User: The target is an anti-sigma factor antagonist from Roseburia: MEAAYRKEADCMIVPMPREVDHHVAGNMSREIDLLAESWHVHRIVFDFAGTDFMDSSGIGILIGRKKTMDMHAGKVTAVNLGERVYKIFEKSGLFQIISLEEEEK

The starting binder is a nanobody: EVQLVESGGGLVQPGGSLTLSCAASGSFISGYLMAWYRQAPGKKRELVAGILPDGFTYYMDSVKGRFTISRDNAKNSVYLQMNSLRAEDTAVYYCAALNVNNPSDAYWGQGTLVTVSS

This is the structural model for those sequences.
């Protein structure tokens, strides 16, 4: 397990890998679900700062966690989208499903 | 390159149902994220529903439970079943195809008008 998931207050921070594809999606989904339950988080934040590529398996991670959090009145947000991932969110309509957090300057 | 043609729009009374179809040509859609968008007069185009290549679906909140998106890769087609229609569902509905691996490649149909009115 190479991802360094973090808990900050009631949020779980998920650093997304450089390439978010089918090679990582299954394991990430299982790890995120386990930790979110164990840590009793109310929000999952997907951090795309290090991400250069995402395919439909990556979108599946996001939608699956959104459905799970919705059942518990939780939230899913995303931060630090690079140009490529941003265009995927924009063209797929994901911004209407997952909020973008502009934490920054 | 993908060409998309929507059909099935029309005039329907509140509470009624319609099925929209989107026929694709020029390429197979099996690897594409397919979506329905809509645009009402004076409003921005908005997502209605999306469906991933593996069949995972997602919906805007206002249509959850009323609309169902589906795909038939063998017929190279996507559908939107719309039930319990309301006046606020009146819009031009667009089919879209996105190659997630190459997100600059997005294709749109010309749209089909749905009018919900008594």
């Amino acid at each position: 397990m190479e991802a360094a998931y973090r808990k900050e207050a009631d949020c779980m921070i998920v650093p997304m890998p450089r390439e978010v594809d089918h090679h990582v999606a299954g394991n990430m989904s299982r790890e995120i679900d386990l930790l979110a339950e164990s840590w009793h988080v109310h929000r999952i934040v997907f951090d795309f700062a290090g991400t250069d590529f995402m395919d439909s398996s990556g979108i599946g991670i996001l939608i699956g966690r959104k459905k799970t959090m919705d059942m518990h009145a939780g939230k899913v947000t995303a931060v630090n989208l690079g140009e490529r991932v941003y265009k995927i969110f924009e063209k797929s309509g994901l911004f209407q499903i997952i909020s973008l957090e502009e934490e920054e300057k | 390159e993908v060409q998309l043609v929507e059909s099935g729009g029309g005039l329907v009374q509140p509470g009624g149902s319609l099925t929209l179809s989107c026929a694709a040509s020029g390429s197979f859609i099996s690897g594409y994220l397919m979506a329905w968008y809509r645009q009402a007069p004076g409003k921005k185009r908005e997502l209605v529903a999306g469906i991933l290549p593996d069949g995972f679906t997602y919906y805007m909140d206002s249509v959850k439970g009323r609309f169902t998106i589906s795909r038939d890769n063998a017929k190279n087609s996507v559908y939107l079943q719309m039930n319990s229609l309301r006046a606020e569902d009146t819009a031009v509905y667009y089919c879209a195809a996105l190659n997630v691996n190459n997100p600059s490649d997005a294709y749109w149909g010309q749209g089909t008008l749905v009018t919900v009115s008594s």

Where do they meet?

Model: The site spans helical target residues, including S56, I59, I63, I88, K91, S92 and I97, and loop residues F53 to D55 and G93. The nanobody covers it with CDR2, CDR3 and part of its framework; its numbering here is sequential. All structures and binding outcomes are computed rather than measured. Each mutant is compared with the parent sequence, meaning the best design so far.

User: What does L98D/N101I do?

Model: Predicted affinity falls sharply, and the mutant cannot be placed reliably. In the parent's CDR3, L98 rests against target K91 and S92, while N101 makes a backbone hydrogen bond to target R84. Burying a charge at 98 may be costly, though the substitutions are not separated.

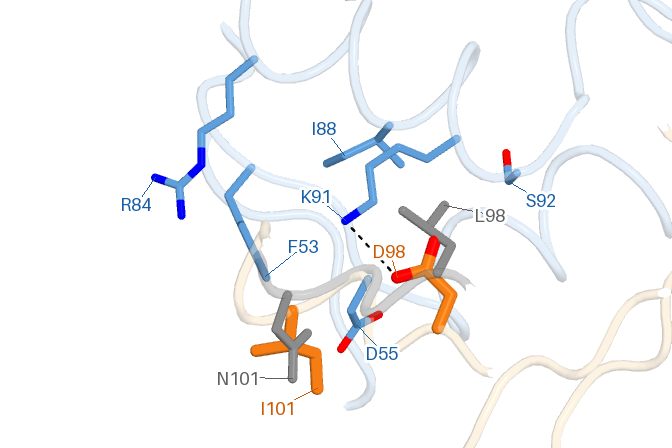
L98D/N101I near target R84, K91 and S92, with old side chains gray, new ones orange and target residues blue. These views use one predicted model apiece and draw its polar contacts as dashes; the discussion ignores those that don't recur across predictions.

User: And V100W?

Model: It is a poorer predicted binder. Tryptophan touches target D55, S56, I59 and I88, as valine does, but binder F56 loses target G60 and binder N101 loses its bond to R84. The large ring may displace neighbouring loops.

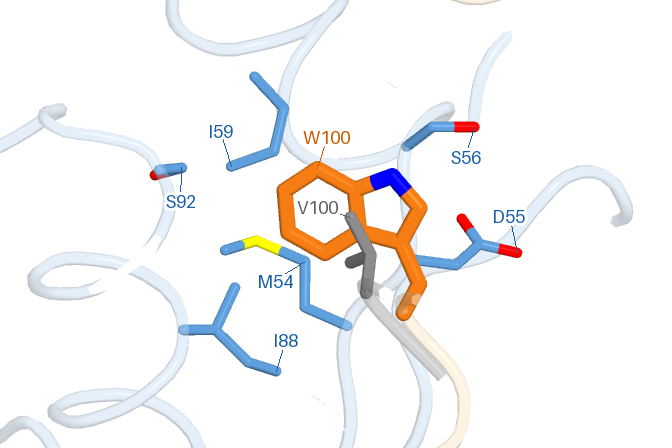
V100W beside target D55, S56, I59 and I88.

User: What about L98E?

Model: Predicted affinity falls steeply. No trustworthy pose emerges, so the new contacts are unknown. Although target K91 is positive, leucine's packing there and against S92 appears more valuable than an opposite charge.

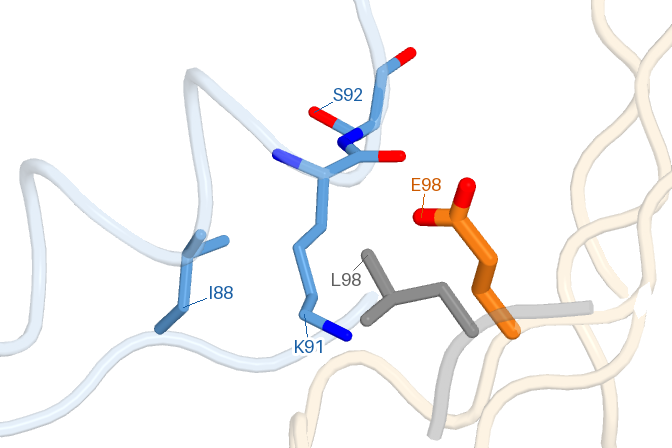
L98E beside target I88, K91 and S92.

User: And L52I/L98E?

Model: This is a far poorer predicted binder. In CDR2, L52 lies against target I59 and I63, which isoleucine only grazes. Binder E98 touches target K91 and hydrogen-bonds to the S92 backbone, but framework Y37 loses its bond to target G93, and binder P103 trades target K87 and I88 for K91. L98E alone could account for the drop.

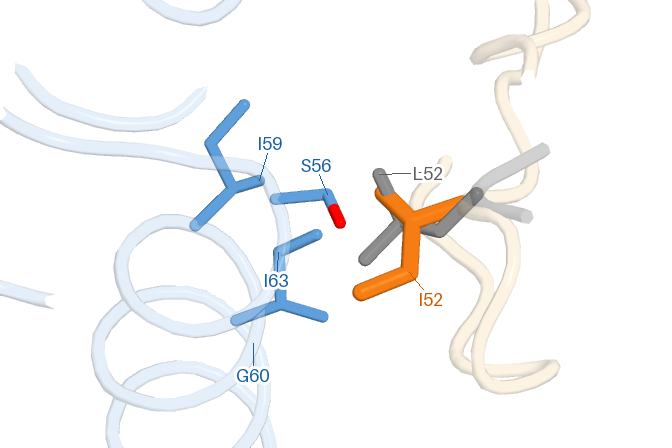
L52I near target S56, I59, G60 and I63.

User: How does Y58F/P103Y fare?

Model: Predicted affinity falls a long way, with no dependable pose. In CDR2, Y58 contacts target I63 and I97 and hydrogen-bonds to the S92 backbone; phenylalanine lacks the hydroxyl for that bond. In CDR3, tyrosine replaces a compact, rigid proline against target K87 and I88. Either could be responsible.

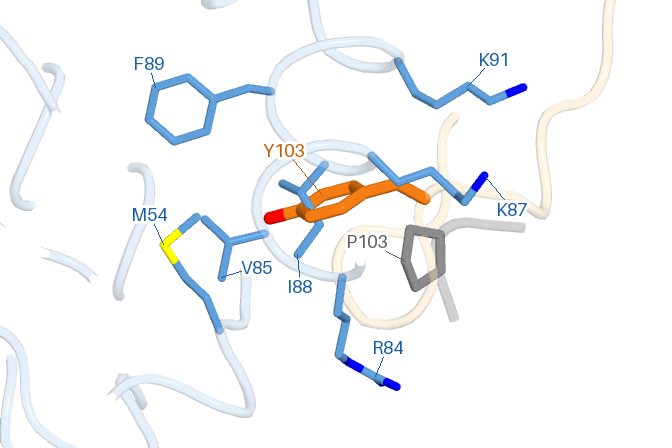
P103Y overlaid on the parent's pose, near target K87, I88 and K91.

User: What happens with P53Y/T57Q?

Model: The mutant is a much poorer predicted binder, and its placement is uncertain. The parent's P53 touches target S56, and its T57 makes a backbone hydrogen bond to target K67. Larger side chains might disturb this stretch of CDR2.

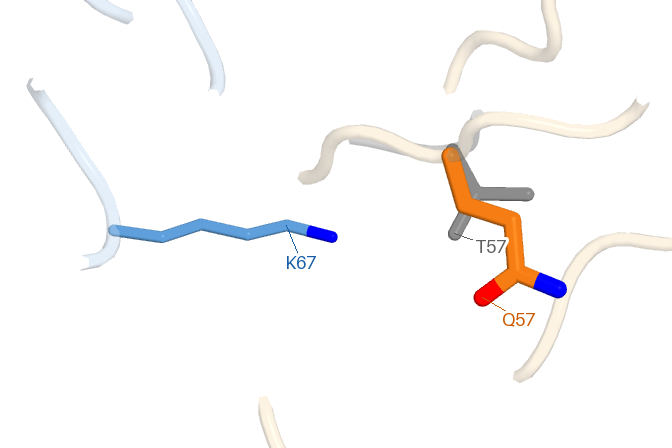
T57Q beside target K67.

User: And Y58H?

Model: There is a large fall in predicted affinity, and no convincing complex. Smaller and more polar than tyrosine, histidine probably cannot both cover target I63 and I97 and reach the S92 backbone.

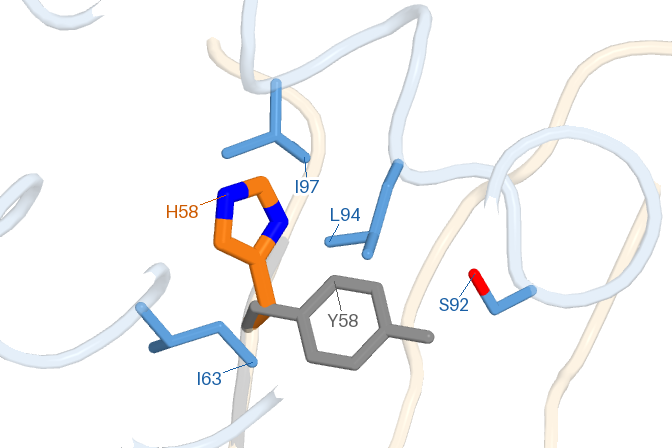
Y58H overlaid on the parent's pose, near target I63, S92 and I97.

User: What about V100F/N101V?

Model: Predicted affinity is about level, so the parent sequence stays. Binder F100 keeps valine's partners, and V101 keeps the backbone bond to target R84. A ring can apparently fit at 100, at least in this pairing.

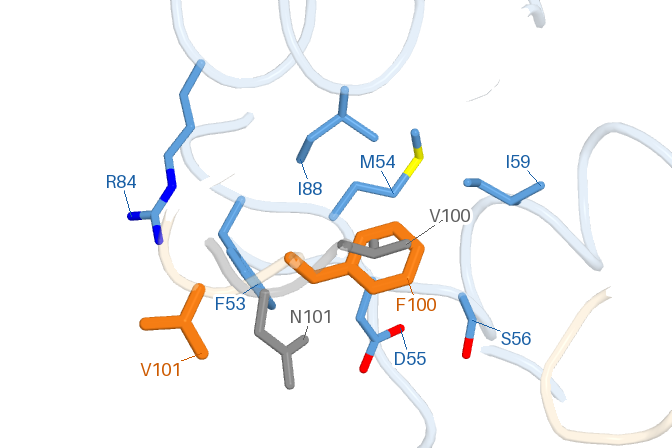
V100F/N101V near target D55, I59, R84 and I88.

User: And N101A?

Model: Predicted affinity rises. Alanine preserves the backbone bond to target R84 and adds contact with target F53, whose ring plausibly suits a methyl group better than a polar amide. N101A enters the parent sequence.

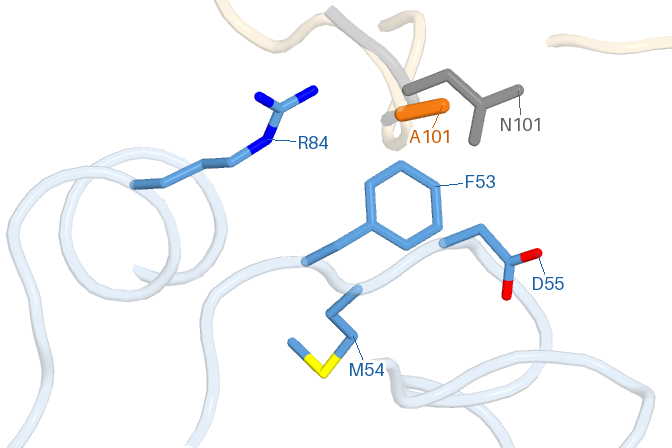
N101A beside target F53 and R84.

User: What does F56I/A101D do?

Model: It gives a better predicted binder. In CDR2, F56 only skims target G60, whereas I56 settles against the hydrophobic target I63. Binder D101 keeps the R84 bond but gives up F53, and binder L33 gains target S92. The new packing may outweigh the loss, though neither substitution is isolated. Both carry forward.

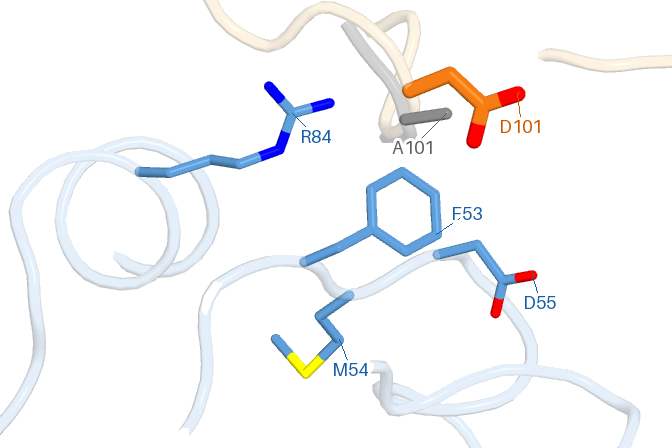
A101D near target F53, D55 and R84.

User: How about L33I?

Model: Predicted affinity falls. This CDR1 leucine presses on target S92, while isoleucine scarcely reaches S92 or I59. Binder L52 gains target I63, but binder V100 loses target S56 and I59. Branching nearer the backbone may unsettle the surrounding packing.

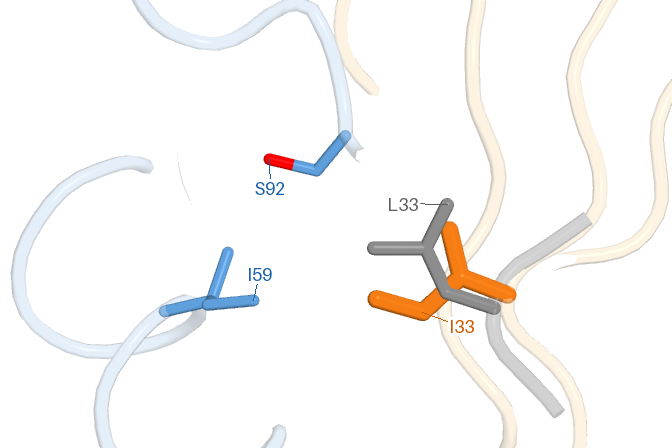
L33I beside target I59 and S92.

User: And Y58T/P103Q?

Model: A far poorer predicted binder results, without a reliable pose. Threonine is probably too short to replace tyrosine against target I63, I97 and S92, consistent with the other mutants at 58. Removing proline from beside target R84, K87 and I88 may also contribute.

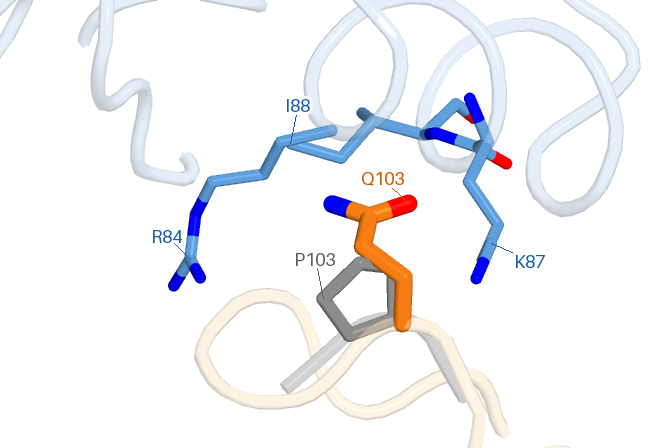
P103Q overlaid on the parent's pose, near target R84, K87 and I88.

User: What about G31T/D101N?

Model: Predicted affinity is essentially unchanged, and neither substitution is kept. Binder position 31, in CDR1, has no consistent target contact either way. Both residues at 101 make the backbone bond to target R84, so the charge seems dispensable.

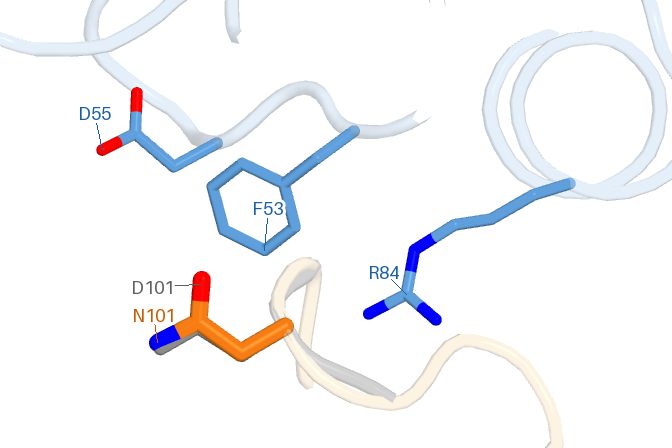
D101N near target F53, D55 and R84.

User: And V100Y/S104D?

Model: This mutant is a poorer predicted binder. Binder S104 hardly meets target K87, whereas D104 forms a salt bridge with it, and binder D101 gains another with target R84. However, Y100 gives up target I59 and I88 while picking up F53. Valine's hydrophobic contacts may matter more than the added charge pairs.

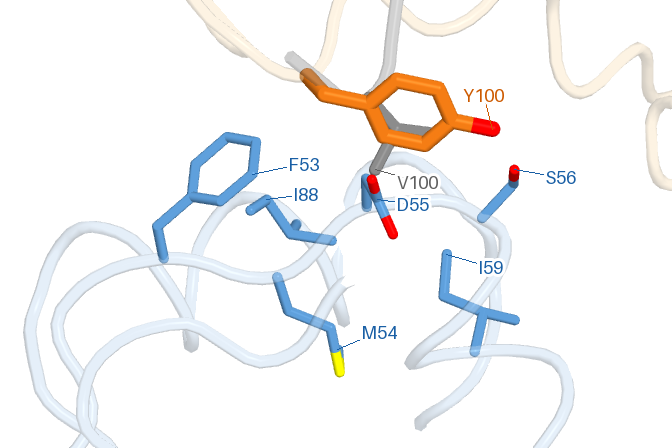
V100Y near target F53, D55, I59 and I88.

User: How does D101A/A106Y fare?

Model: Predicted affinity rises, and both substitutions join the parent sequence. Binder A101 recovers target F53 and retains the R84 bond. In CDR3, A106 only brushes target K91, but tyrosine lies against it, and binder P103 gains a backbone bond to K91 while releasing K87. An aromatic ring can suit lysine's long hydrocarbon stem, so both changes may help.

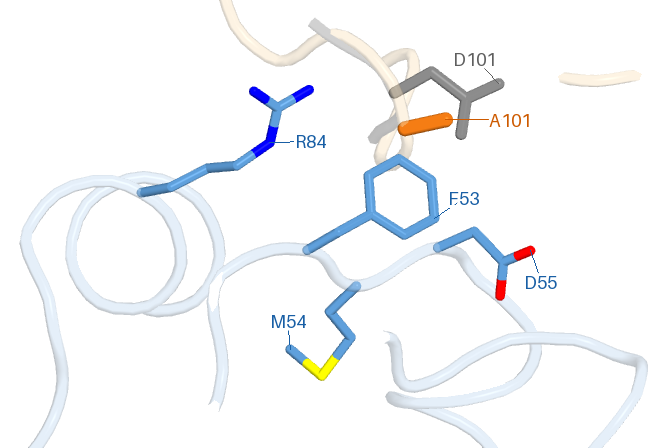
D101A beside target F53 and R84.

User: And L98Y/V100L?

Model: Here predicted affinity falls. Binder Y98 keeps target K91 but loses S92, and L100 loses target S56. Binder A101 also parts from F53 and R84, and P103 from I88, although framework L47 gains packing with target Q96. The extra bulk may push CDR3 out of position.

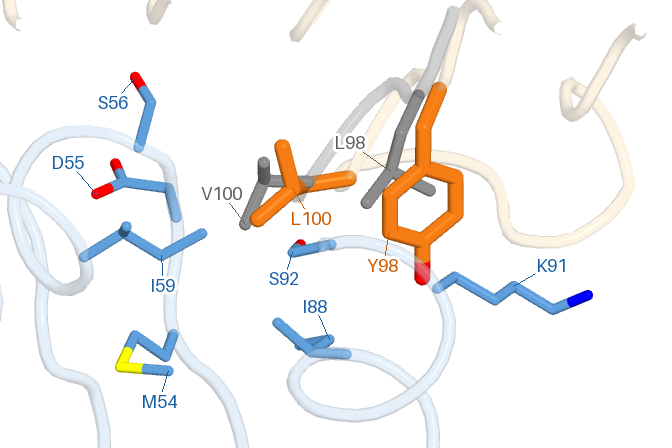
L98Y/V100L near target S56, I59, I88, K91 and S92.

User: Which design comes out best?

Model: The one carrying F56I/N101A/A106Y, a far better predicted binder than the start, with a confidently modelled interface: EVQLVESGGGLVQPGGSLTLSCAASGSFISGYLMAWYRQAPGKKRELVAGILPDGITYYMDSVKGRFTISRDNAKNSVYLQMNSLRAEDTAVYYCAALNVANPSDYYWGQGTLVTVSS

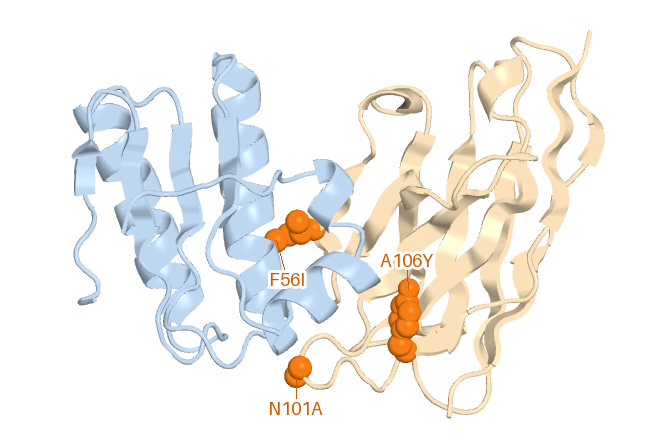
The final complex, with the target pale blue, the binder pale orange and the F56I/N101A/A106Y side chains as orange spheres.

User: What does this target want from a binder?

Model: The predictions favor closely fitted nonpolar side chains, supported by hydrogen bonds involving backbone atoms. In CDR3, that means leucine at 98 against target K91 and S92, valine at 100 against I59 and I88, and alanine at 101 beside F53. The best design also has proline at 103 and tyrosine at 106, though neither is assessed alone.

In CDR2, they favor tyrosine at 58, offering a ring to target I63 and I97 and a hydroxyl to the S92 backbone, with aliphatic L52 and I56 covering target I59 and I63. Framework Y37, L47 and K64 meet target G93, I97 and D70 respectively, but are never varied.

The predictions argue against an acid at 98, replacing Y58, isoleucine at 33 and extra bulk at 100, which at best breaks even. New salt bridges look like a poor exchange for hydrophobic contact with target I59 and I88.